# Substitutions in an antibody Fv against a PRORP-domain protein's repeat region

The target is the pentacotripeptide-repeat region of a PRORP domain-containing protein from flowering plants (Mesangiospermae): MNRRGIPGEPDSYILLIKSYLSKGEPADAKTALDSMIEGGHIPESSLFRSVIESLFEDGRVQTASRVMKSMVEKGVMENMDLVAKILEALFMRGHVEEALGRIDLLMQSGCALQFDSLLSVLAEKGKTIAALKLLDFALREIAV

The starting Fv is: VH: QVQLVQSGAEVKKPGSSVKVSCKASGYTSRWDSIHWVRQAPGQGLEWIGYIIPYYGFTEYNQKFKDKATITADESTNTAYMELSSLRSEDTAVYYCARGNDGLAYWGQGTLVTVSS VL: DIQMTQSPSTLSASVGDRVTITCSASSSIEDVHWYQQKPGKAPKLLIYTTDKLYSGVPARFSGSGSGTEFTLTISSLQPDDFATYYCHQSSSLPSTFGQGTKVEVK

This is the structural model for those sequences.
């Protein structure tokens, strides 16, 4: 049952989300996506991708990161190219704690991560402290 | 239940230093951060920085980078903040707080009074 | 640094009133958090990530907004709600708070 006591169909949520995205309203699309998940429906990877991309392009990197977290928690393991872009953007904005926690979640969920690629990007962009934190995390958690 | 218990009030002379402690109890995880926030008398809240005790990772508000040093002892689940070269303007209540999306848990506060 | 400006600075209200507090950011941010603080006590989290009600917080509290404008609403003010309220952003470092809004008895 949805919040109004009327069962929501997955197709109704999908249409609503796509409508918000077409209007350039990613925050409302995210709210509808959250409602779909709370209603017991698991969005497909393409729908997650559309919402995440729209949020990311709107400059809402942390919001995109939260949707990505929901995606992984629901067992949807696709969109790794987009995941890598979000992780990079989190590091660039100084959200090192959030980025590393997302990496930890992805590793625990069995997702393949390109650590050498992430380290290379951080080093190339002069994010030395973030790169050192990522390396320290990797040495403590992956080498075991 | 998560609790943050801080060390007691301090009265300090200008030029000295003080170290405030914040002991966490209850469930903690490797990504839990401990934040420090100050509130001067009659004033609002000001973020100082945080530490992730498990990894020792810190971030500081640049305003406080030469004033505050944040450390932790993961074995005792305790974070510390040392304030150096104290001035009367440093008189404030100093809070530790924990949370990733909003600061959900707060210590009781530590009053640091700097007077000659 | 992102400045957070609350409006009004002081608000006089009666029990039962609908209270709205606004928080304006100097540039676009993703989310705000809202806290309640009573004299001599630590702040208490009410709303996180703009519109999520923290556990144990009464349903009369709600949050909304996006971009640079965010609001905290108390649908029917109760005696326990006379306090100072702060908005808080953590989208950009350093994390910053609004200057506070004191809600006092009319």
């Amino acid at each position: 049952m949805n919040r109004r006591g009327i069962p929501g169909e997955p197709d109704s949520y999908i249409l609503l989300i796509k409508s918000y995205l077409s209007k350039g309203e990613p925050a409302d699309a995210k709210t509808a996506l959250d409602s779909m998940i709370e209603g017991g429906h698991i969005p497909e990877s393409s729908l997650f991708r559309s919402v995440i991309e729209s949020l990311f392009e709107d400059g809402r990197v942390q919001t995109a990161s939260r949707v990505m977290k929901s995606m992984v928690e629901k067992g949807v393991m696709e969109n790794m190219d987009l995941v890598a872009k979000i992780l990079e953007a989190l590091f660039m904005r100084g959200h090192v704690e959030e980025a590393l926690g997302r990496i930890d979640l992805l590793m625990q969920s069995g997702c393949a991560l390109q650590f050498d690629s992430l380290l290379s990007v951080l080093a190339e962009k002069g994010k030395t402290i973030a790169a050192l934190k990522l390396l320290d995390f990797a040495l403590r958690e992956i080498a075991v | 239940q998560v609790q943050l218990v801080q060390s007691g009030a301090e009265v300090k002379k200008p030029g000295s230093s003080v170290k405030v402690s914040c002991k966490a109890s209850g469930y903690t995880s490797r990504w839990d951060s401990i934040h420090w926030v100050r509130q001067a008398p009659g004033q609002g809240l000001e973020w100082i920085g945080y530490i992730i005790p498990y990894y020792g990772f810190t971030e500081y508000n640049q305003k406080f980078k030469d004033k505050a040093t944040i450390t932790a002892d993961e074995s005792t689940n305790t974070a510390y903040m040392e304030l150096s070269s104290l001035r009367s303007e440093d008189t404030a209540v100093y809070y530790c707080a924990r949370g990733n999306d909003g600061l959900a848990y707060w210590g009781q506060g530590t009053l640091v009074t700097v007077s000659s | 640094d992102i400045q957070m400006t609350q409006s009004p600075s002081t608000l006089s209200a009666s029990v039962g009133d609908r209270v709205t507090i606004t928080c304006s950011a100097s540039s676009s941010i993703e989310d705000v958090h809202w806290y309640q603080q009573k004299p001599g006590k630590a702040p208490k989290l009410l709303i996180y990530t703009t519109d999520k009600l923290y556990s144990g917080v009464p349903a009369r509290f709600s949050g909304s907004g996006s971009g640079t404008e965010f609001t905290l609403t108390i649908s029917s003010l109760q005696p326990d709600d006379f306090a100072t309220y702060y908005c808080h952003q953590s989208s950009s470092l350093p994390s910053t708070f609004g200057q506070g809004t004191k809600v006092e008895v009319k």

The site is mostly helical. The heavy chain covers a hydrophobic patch around target L100 and F137, bordered by E97, D104 and K133. The light chain meets a more polar stretch, target R60 to R66, and the loop at G94 and H95.

Binder residues are marked heavy or light and numbered sequentially along each chain. All structures and binding effects here come from computation, not experiment.

## Heavy R30W and light S91T

This pair is predicted to favor binding. Heavy R30 forms salt bridges with target D104 and E141; the tryptophan instead lies against L100, D104 and F137 and hydrogen-bonds to D104. Light T91 keeps the serine's backbone hydrogen bond to target H95, while heavy Y54 and Y55 let go of target R140.

Covering hydrophobic surface plausibly repays the lost salt bridges, although neither substitution is tested alone. This mutant becomes the current lead.

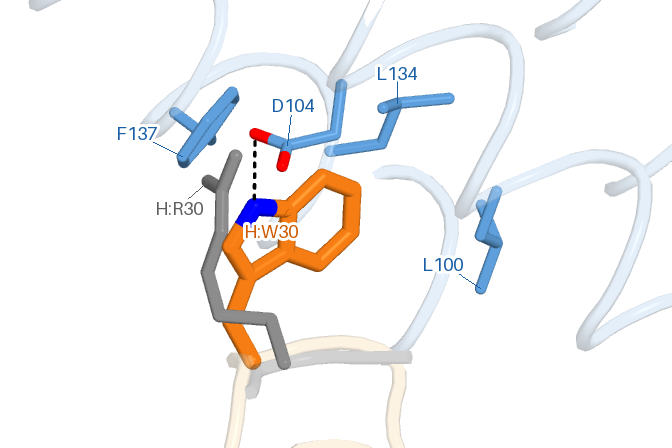
Heavy R30W, with the old binder overlaid on the new pose, shows the old side chain in gray, the new in orange, and target L100, D104, L134 and F137 in blue. Throughout, dashed lines are the polar contacts of just the one model drawn; the text counts only contacts that most of the models share.

## Heavy Y54V and heavy G99A

With these changes, the modelled hold is neither tighter nor looser. Heavy Y54 contacts target K133, whereas valine rests against R140. Heavy position 99 only grazes target E97 as either glycine or alanine. Nearby contacts rearrange with no evident net benefit, and the lead stands.

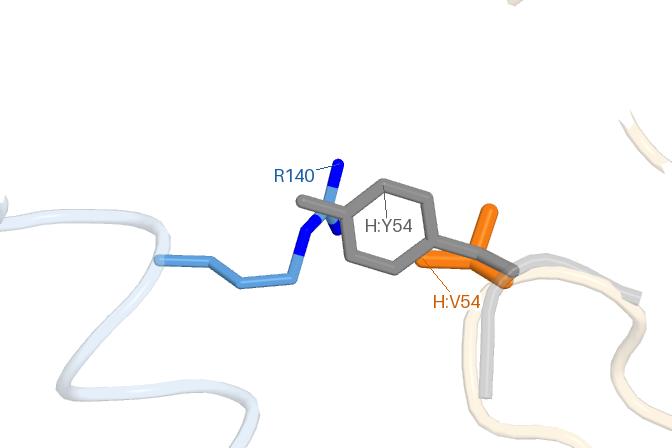
Heavy Y54V beside target R140, with the old binder overlaid on the new pose.

## Heavy S33A and heavy Y50T

This mutant classifies as affinity-enhancing in the prediction. Heavy A33 loses the serine's side-chain hydrogen bond to target E97 but keeps the backbone bond and the packing. Heavy Y50 hydrogen-bonds to the backbone of target G94, while threonine finds no steady partner.

Light E30 gains packing against target V61, but the contacts do not really explain the improvement. Both substitutions carry forward.

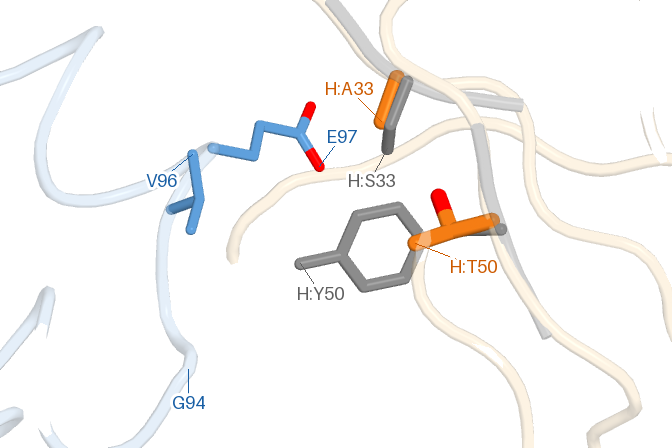
Heavy S33A and Y50T near target G94, V96 and E97.

## Heavy W30K and heavy Y55F

These substitutions have a neutral influence on predicted binding. In the current lead, heavy W30 leans on target F137, and lysine does too, probably through its aliphatic stem. Heavy F55 keeps the tyrosine's contacts with target L100 and K133 and adds L134. Neither is kept.

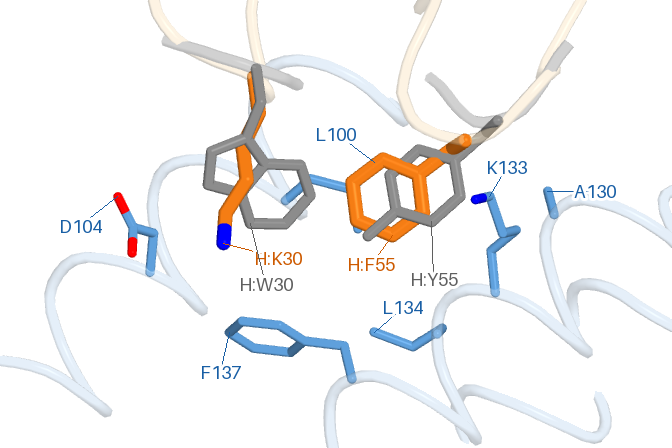
Heavy Y55F and W30K among target L100, K133, L134 and F137.

## Heavy G56N and light D31P

The expected hold is far looser, and no reliable pose emerges. In the lead, heavy G56 just brushes target K133, and light D31 forms a salt bridge with target R66. Proline removes that charge and constrains the backbone, while replacing glycine may strain the heavy loop. Either could be responsible, and both are dropped.

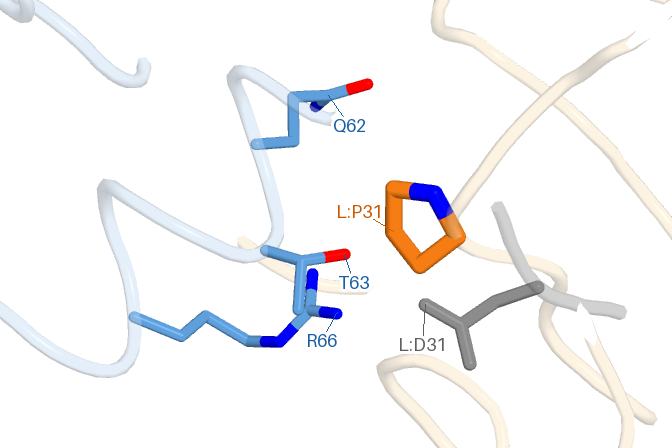
Light D31P near target Q62, T63 and R66.

## Heavy F57L and light E30T

The prediction classes this mutant as strongly affinity-reducing, with no convincing placement on the target. In the lead, heavy F57 sits against target V96 and K127. Light E30 hydrogen-bonds to the backbone of target V61, Q62 and T63, and to the T63 side chain. Threonine, shorter and uncharged, probably cannot reproduce that network, though losing the heavy-chain ring may also matter. The lead is unchanged.

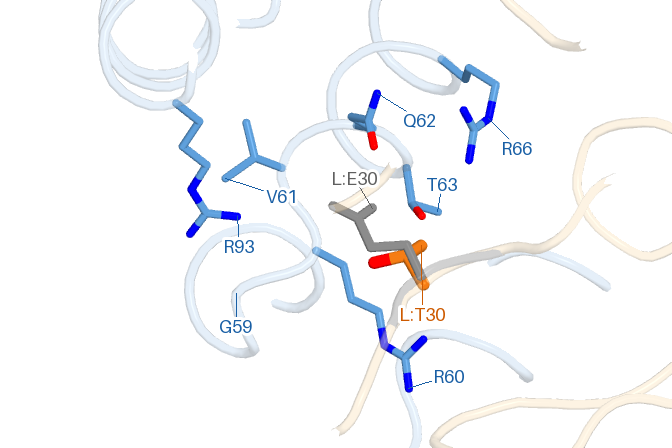
Light E30T, laid onto the earlier design's pose, near target V61, Q62, T63 and R93.

## Heavy A33S, heavy Y55F and light T49N

Together these neither favor nor disfavor computed binding. Heavy S33 regains its hydrogen bond to target E97, heavy F55 packs as the tyrosine does, and light N49 stays against target R66. The salt bridge from heavy D101 to target R66 disappears. Gain and loss may cancel, or both may be minor; the lead stays.

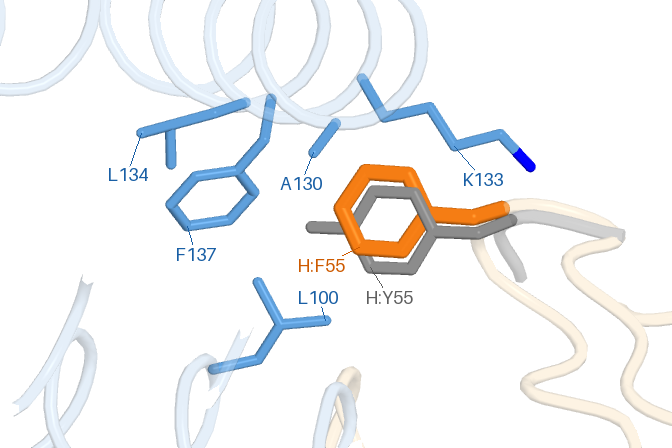
Heavy Y55F among target L100, A130, K133 and L134.

## Heavy W31F, heavy Y55F and light T91S

The predicted grip is about the same. Heavy F31 gives up the tryptophan's contact with target E97 and its hydrogen bond to D104, yet still covers L100, G101 and D104. That suggests the ring matters more than the bond. Heavy F55 adds target L134, and light S91 retains the backbone bond to target H95. The mutant is set aside.

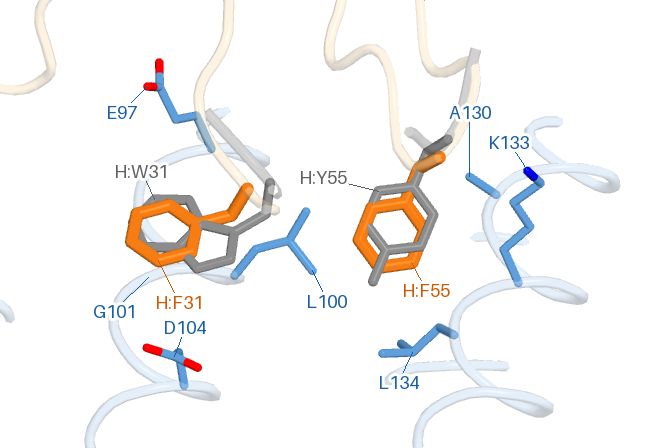
Heavy W31F and Y55F with target L100, G101, D104, K133 and L134.

## Heavy W31N, heavy F57N and light T49L

This mutant is computed to be sharply affinity-reducing, and its pose shifts. Heavy N31 leaves the patch around target L100 and hardly reaches K69 and E73. Heavy N57 trades target V96 and K127 for E97, and light L49 comes off target R66. Replacing two aromatics with small amides probably removes packing that positions the heavy chain. None of the three is retained.

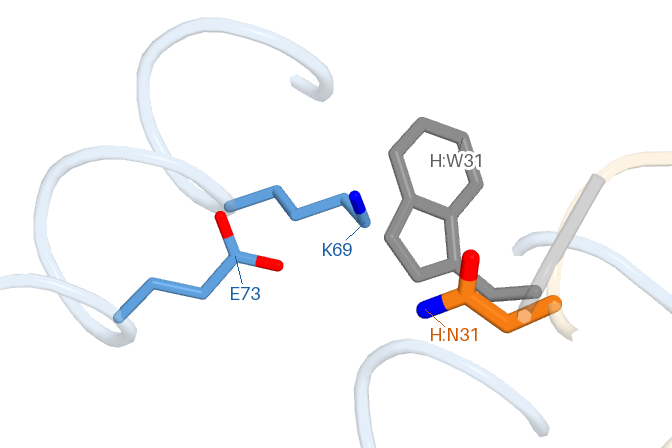
Heavy W31N near target K69 and E73, with the old binder overlaid on the new pose.

## Heavy W31K, heavy N100S and light E30P

These substitutions are predicted to disfavor binding severely, leaving no trustworthy pose. They threaten three of the lead's contacts: heavy W31 over target L100 and G101, heavy N100 against target E98, and the light E30 hydrogen bonds to target V61 through T63. The damage cannot be apportioned, and the lead stands.

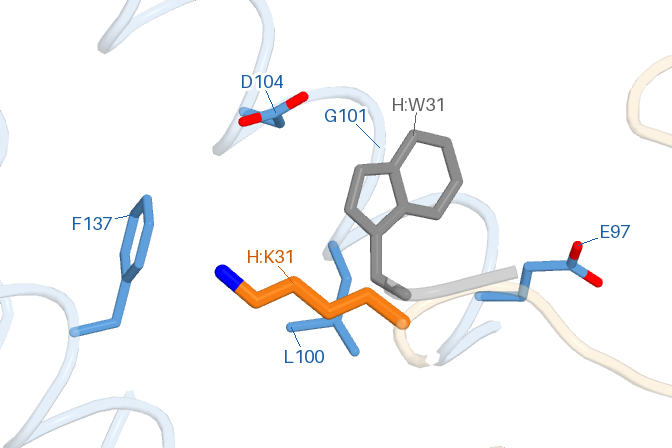
Heavy W31K, laid onto the earlier design's pose, near target E97, L100, G101 and D104.

## Heavy F57I and heavy G99R

The computed hold neither tightens nor loosens. Heavy I57 contacts target K133 in place of V96 and K127, so a ring is apparently not essential here. Heavy R99 forms a salt bridge with target E97, which glycine scarcely reaches, but heavy D101 loses its bridge to target R66. Neither change is adopted.

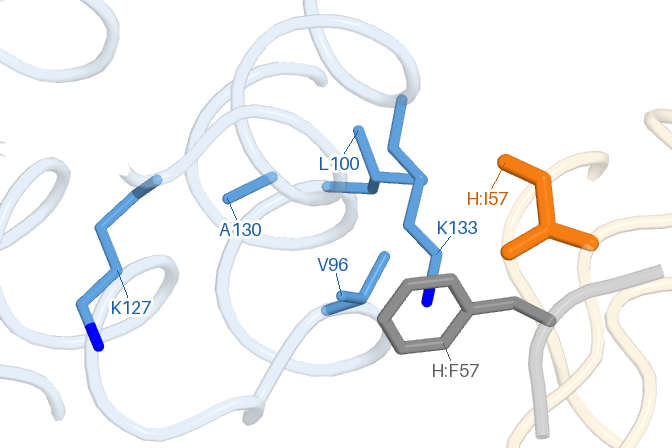
Heavy F57I among target V96, K127, A130 and K133.

## Heavy Y55D and light T91W

By prediction, this mutant is strongly affinity-reducing. Heavy D55 gains a salt bridge with target K133 but loses the tyrosine's packing against L100. Light W91 keeps the backbone bond to target H95 and adds contacts with Q62 and R93, while heavy W31 loses its hydrogen bond to target D104.

A carboxylate beside hydrophobic surface may be costly to desolvate, or the new tryptophan may crowd the interface. Both are discarded.

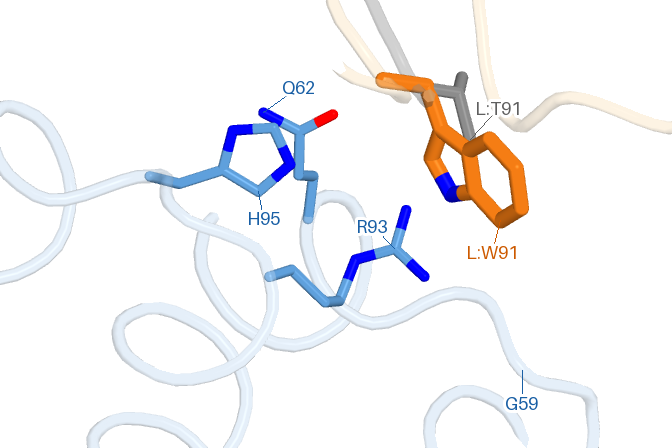
Light T91W near target G59, Q62, R93 and H95.

## Heavy W31F, heavy D32S and heavy Y55F

This trio favors binding in the model. Heavy F31 preserves the packing against target L100, G101 and D104. Heavy D32 holds a negative charge close to target E97, whereas serine is neutral and makes little contact. Heavy F55 extends from target L100 and K133 to A130 and L134, and heavy I52 picks up target L100.

The same two phenylalanines are neutral when combined with light T91S, so relief of charge repulsion is a likely contributor, though it is not strictly isolated. This becomes the current lead.

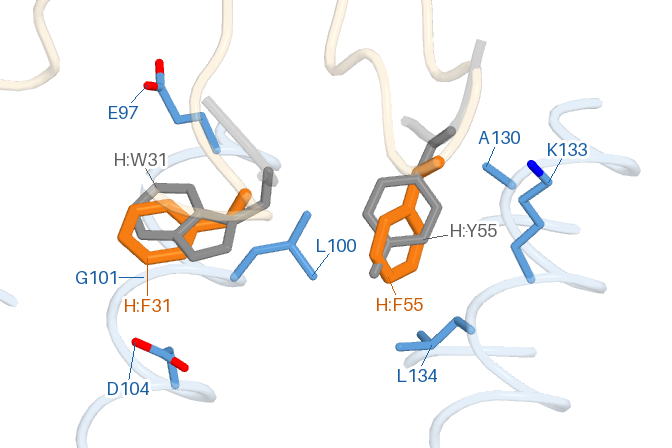
Heavy Y55F and W31F against target E97, L100, D104, A130 and L134.

## Heavy I52L and heavy Y54N

The expected hold is essentially unchanged. Heavy L52 keeps target V96 and E97 but loses L100, while heavy F55 gains target V96. Heavy position 54 only skims target K133 as either residue, so there seems little to lose. The lead remains.

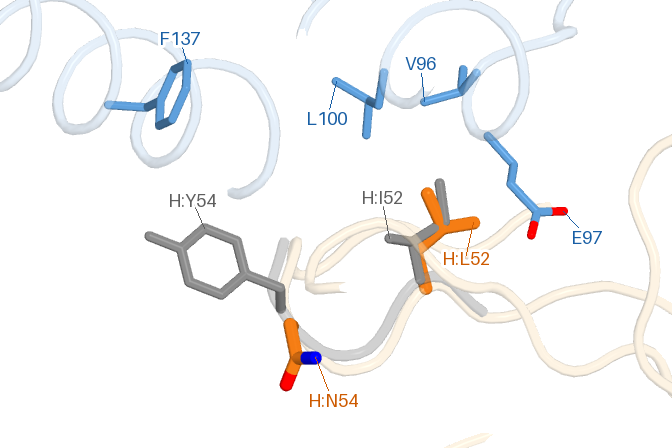
Heavy I52L and Y54N near target V96, E97, L100 and F137.

## Light D31E and light T49Q

The predicted classification is affinity-neutral. Light E31 preserves the aspartate's salt bridge to target R66, and light Q49 rests on that arginine as threonine does. Neither is carried forward.

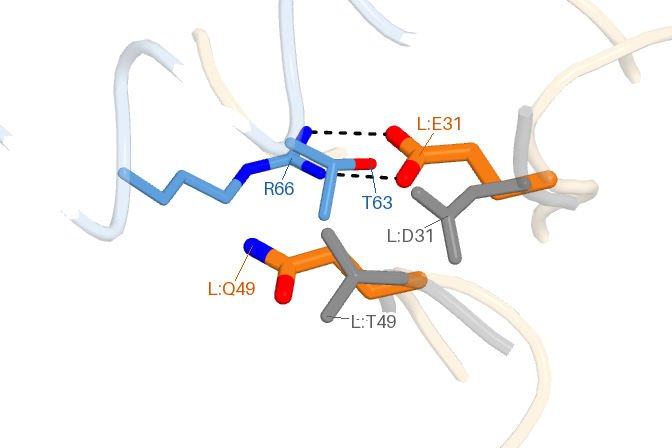
Light D31E and T49Q near target T63 and R66.

## The final design

The best design is the lead established by heavy W31F, D32S and Y55F, which also carries heavy R30W, S33A and Y50T and light S91T. It is predicted to bind far better than the start, with a confidently modelled interface.

Its sequence is: VH: QVQLVQSGAEVKKPGSSVKVSCKASGYTSWFSAIHWVRQAPGQGLEWIGTIIPYFGFTEYNQKFKDKATITADESTNTAYMELSSLRSEDTAVYYCARGNDGLAYWGQGTLVTVSS VL: DIQMTQSPSTLSASVGDRVTITCSASSSIEDVHWYQQKPGKAPKLLIYTTDKLYSGVPARFSGSGSGTEFTLTISSLQPDDFATYYCHQSTSLPSTFGQGTKVEVK

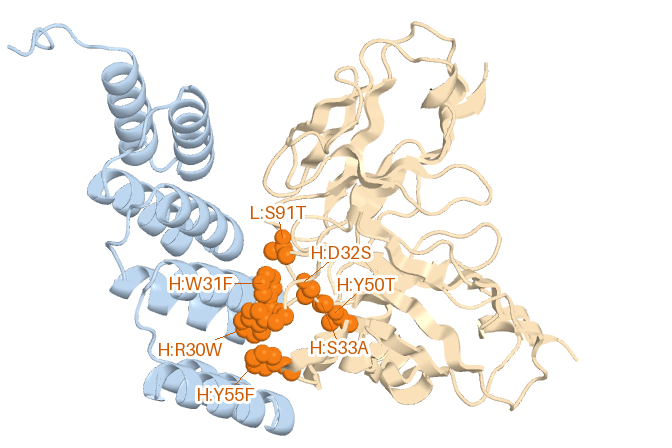
The final complex, with the target pale blue, the binder pale orange and the side chains that differ from the start as orange spheres.

## What this target wants

On the heavy chain, the predictions favor hydrophobic cover around target L100: rings at heavy 31 and 55, supported by nonpolar side chains at heavy 52 and 57. Heavy 30 suits a side chain that can lie against target F137, as tryptophan and lysine both do. Beside target E97, they favor small, uncharged residues at heavy 32 and 33.

On the light chain, they favor acids: light E30 for the backbone of target V61 to T63 and for R93, and aspartate or glutamate at light 31 for target R66. Serine or threonine suits light 91, while heavy 54, heavy 99 and light 49 tolerate some variety.

The large predicted losses all involve combined substitutions, so the cautions are inferences. Avoid polar or charged replacements for the central heavy-chain rings, proline at light 30 or 31, loss of the light E30 carboxylate, and added bulk at heavy 56 or light 91.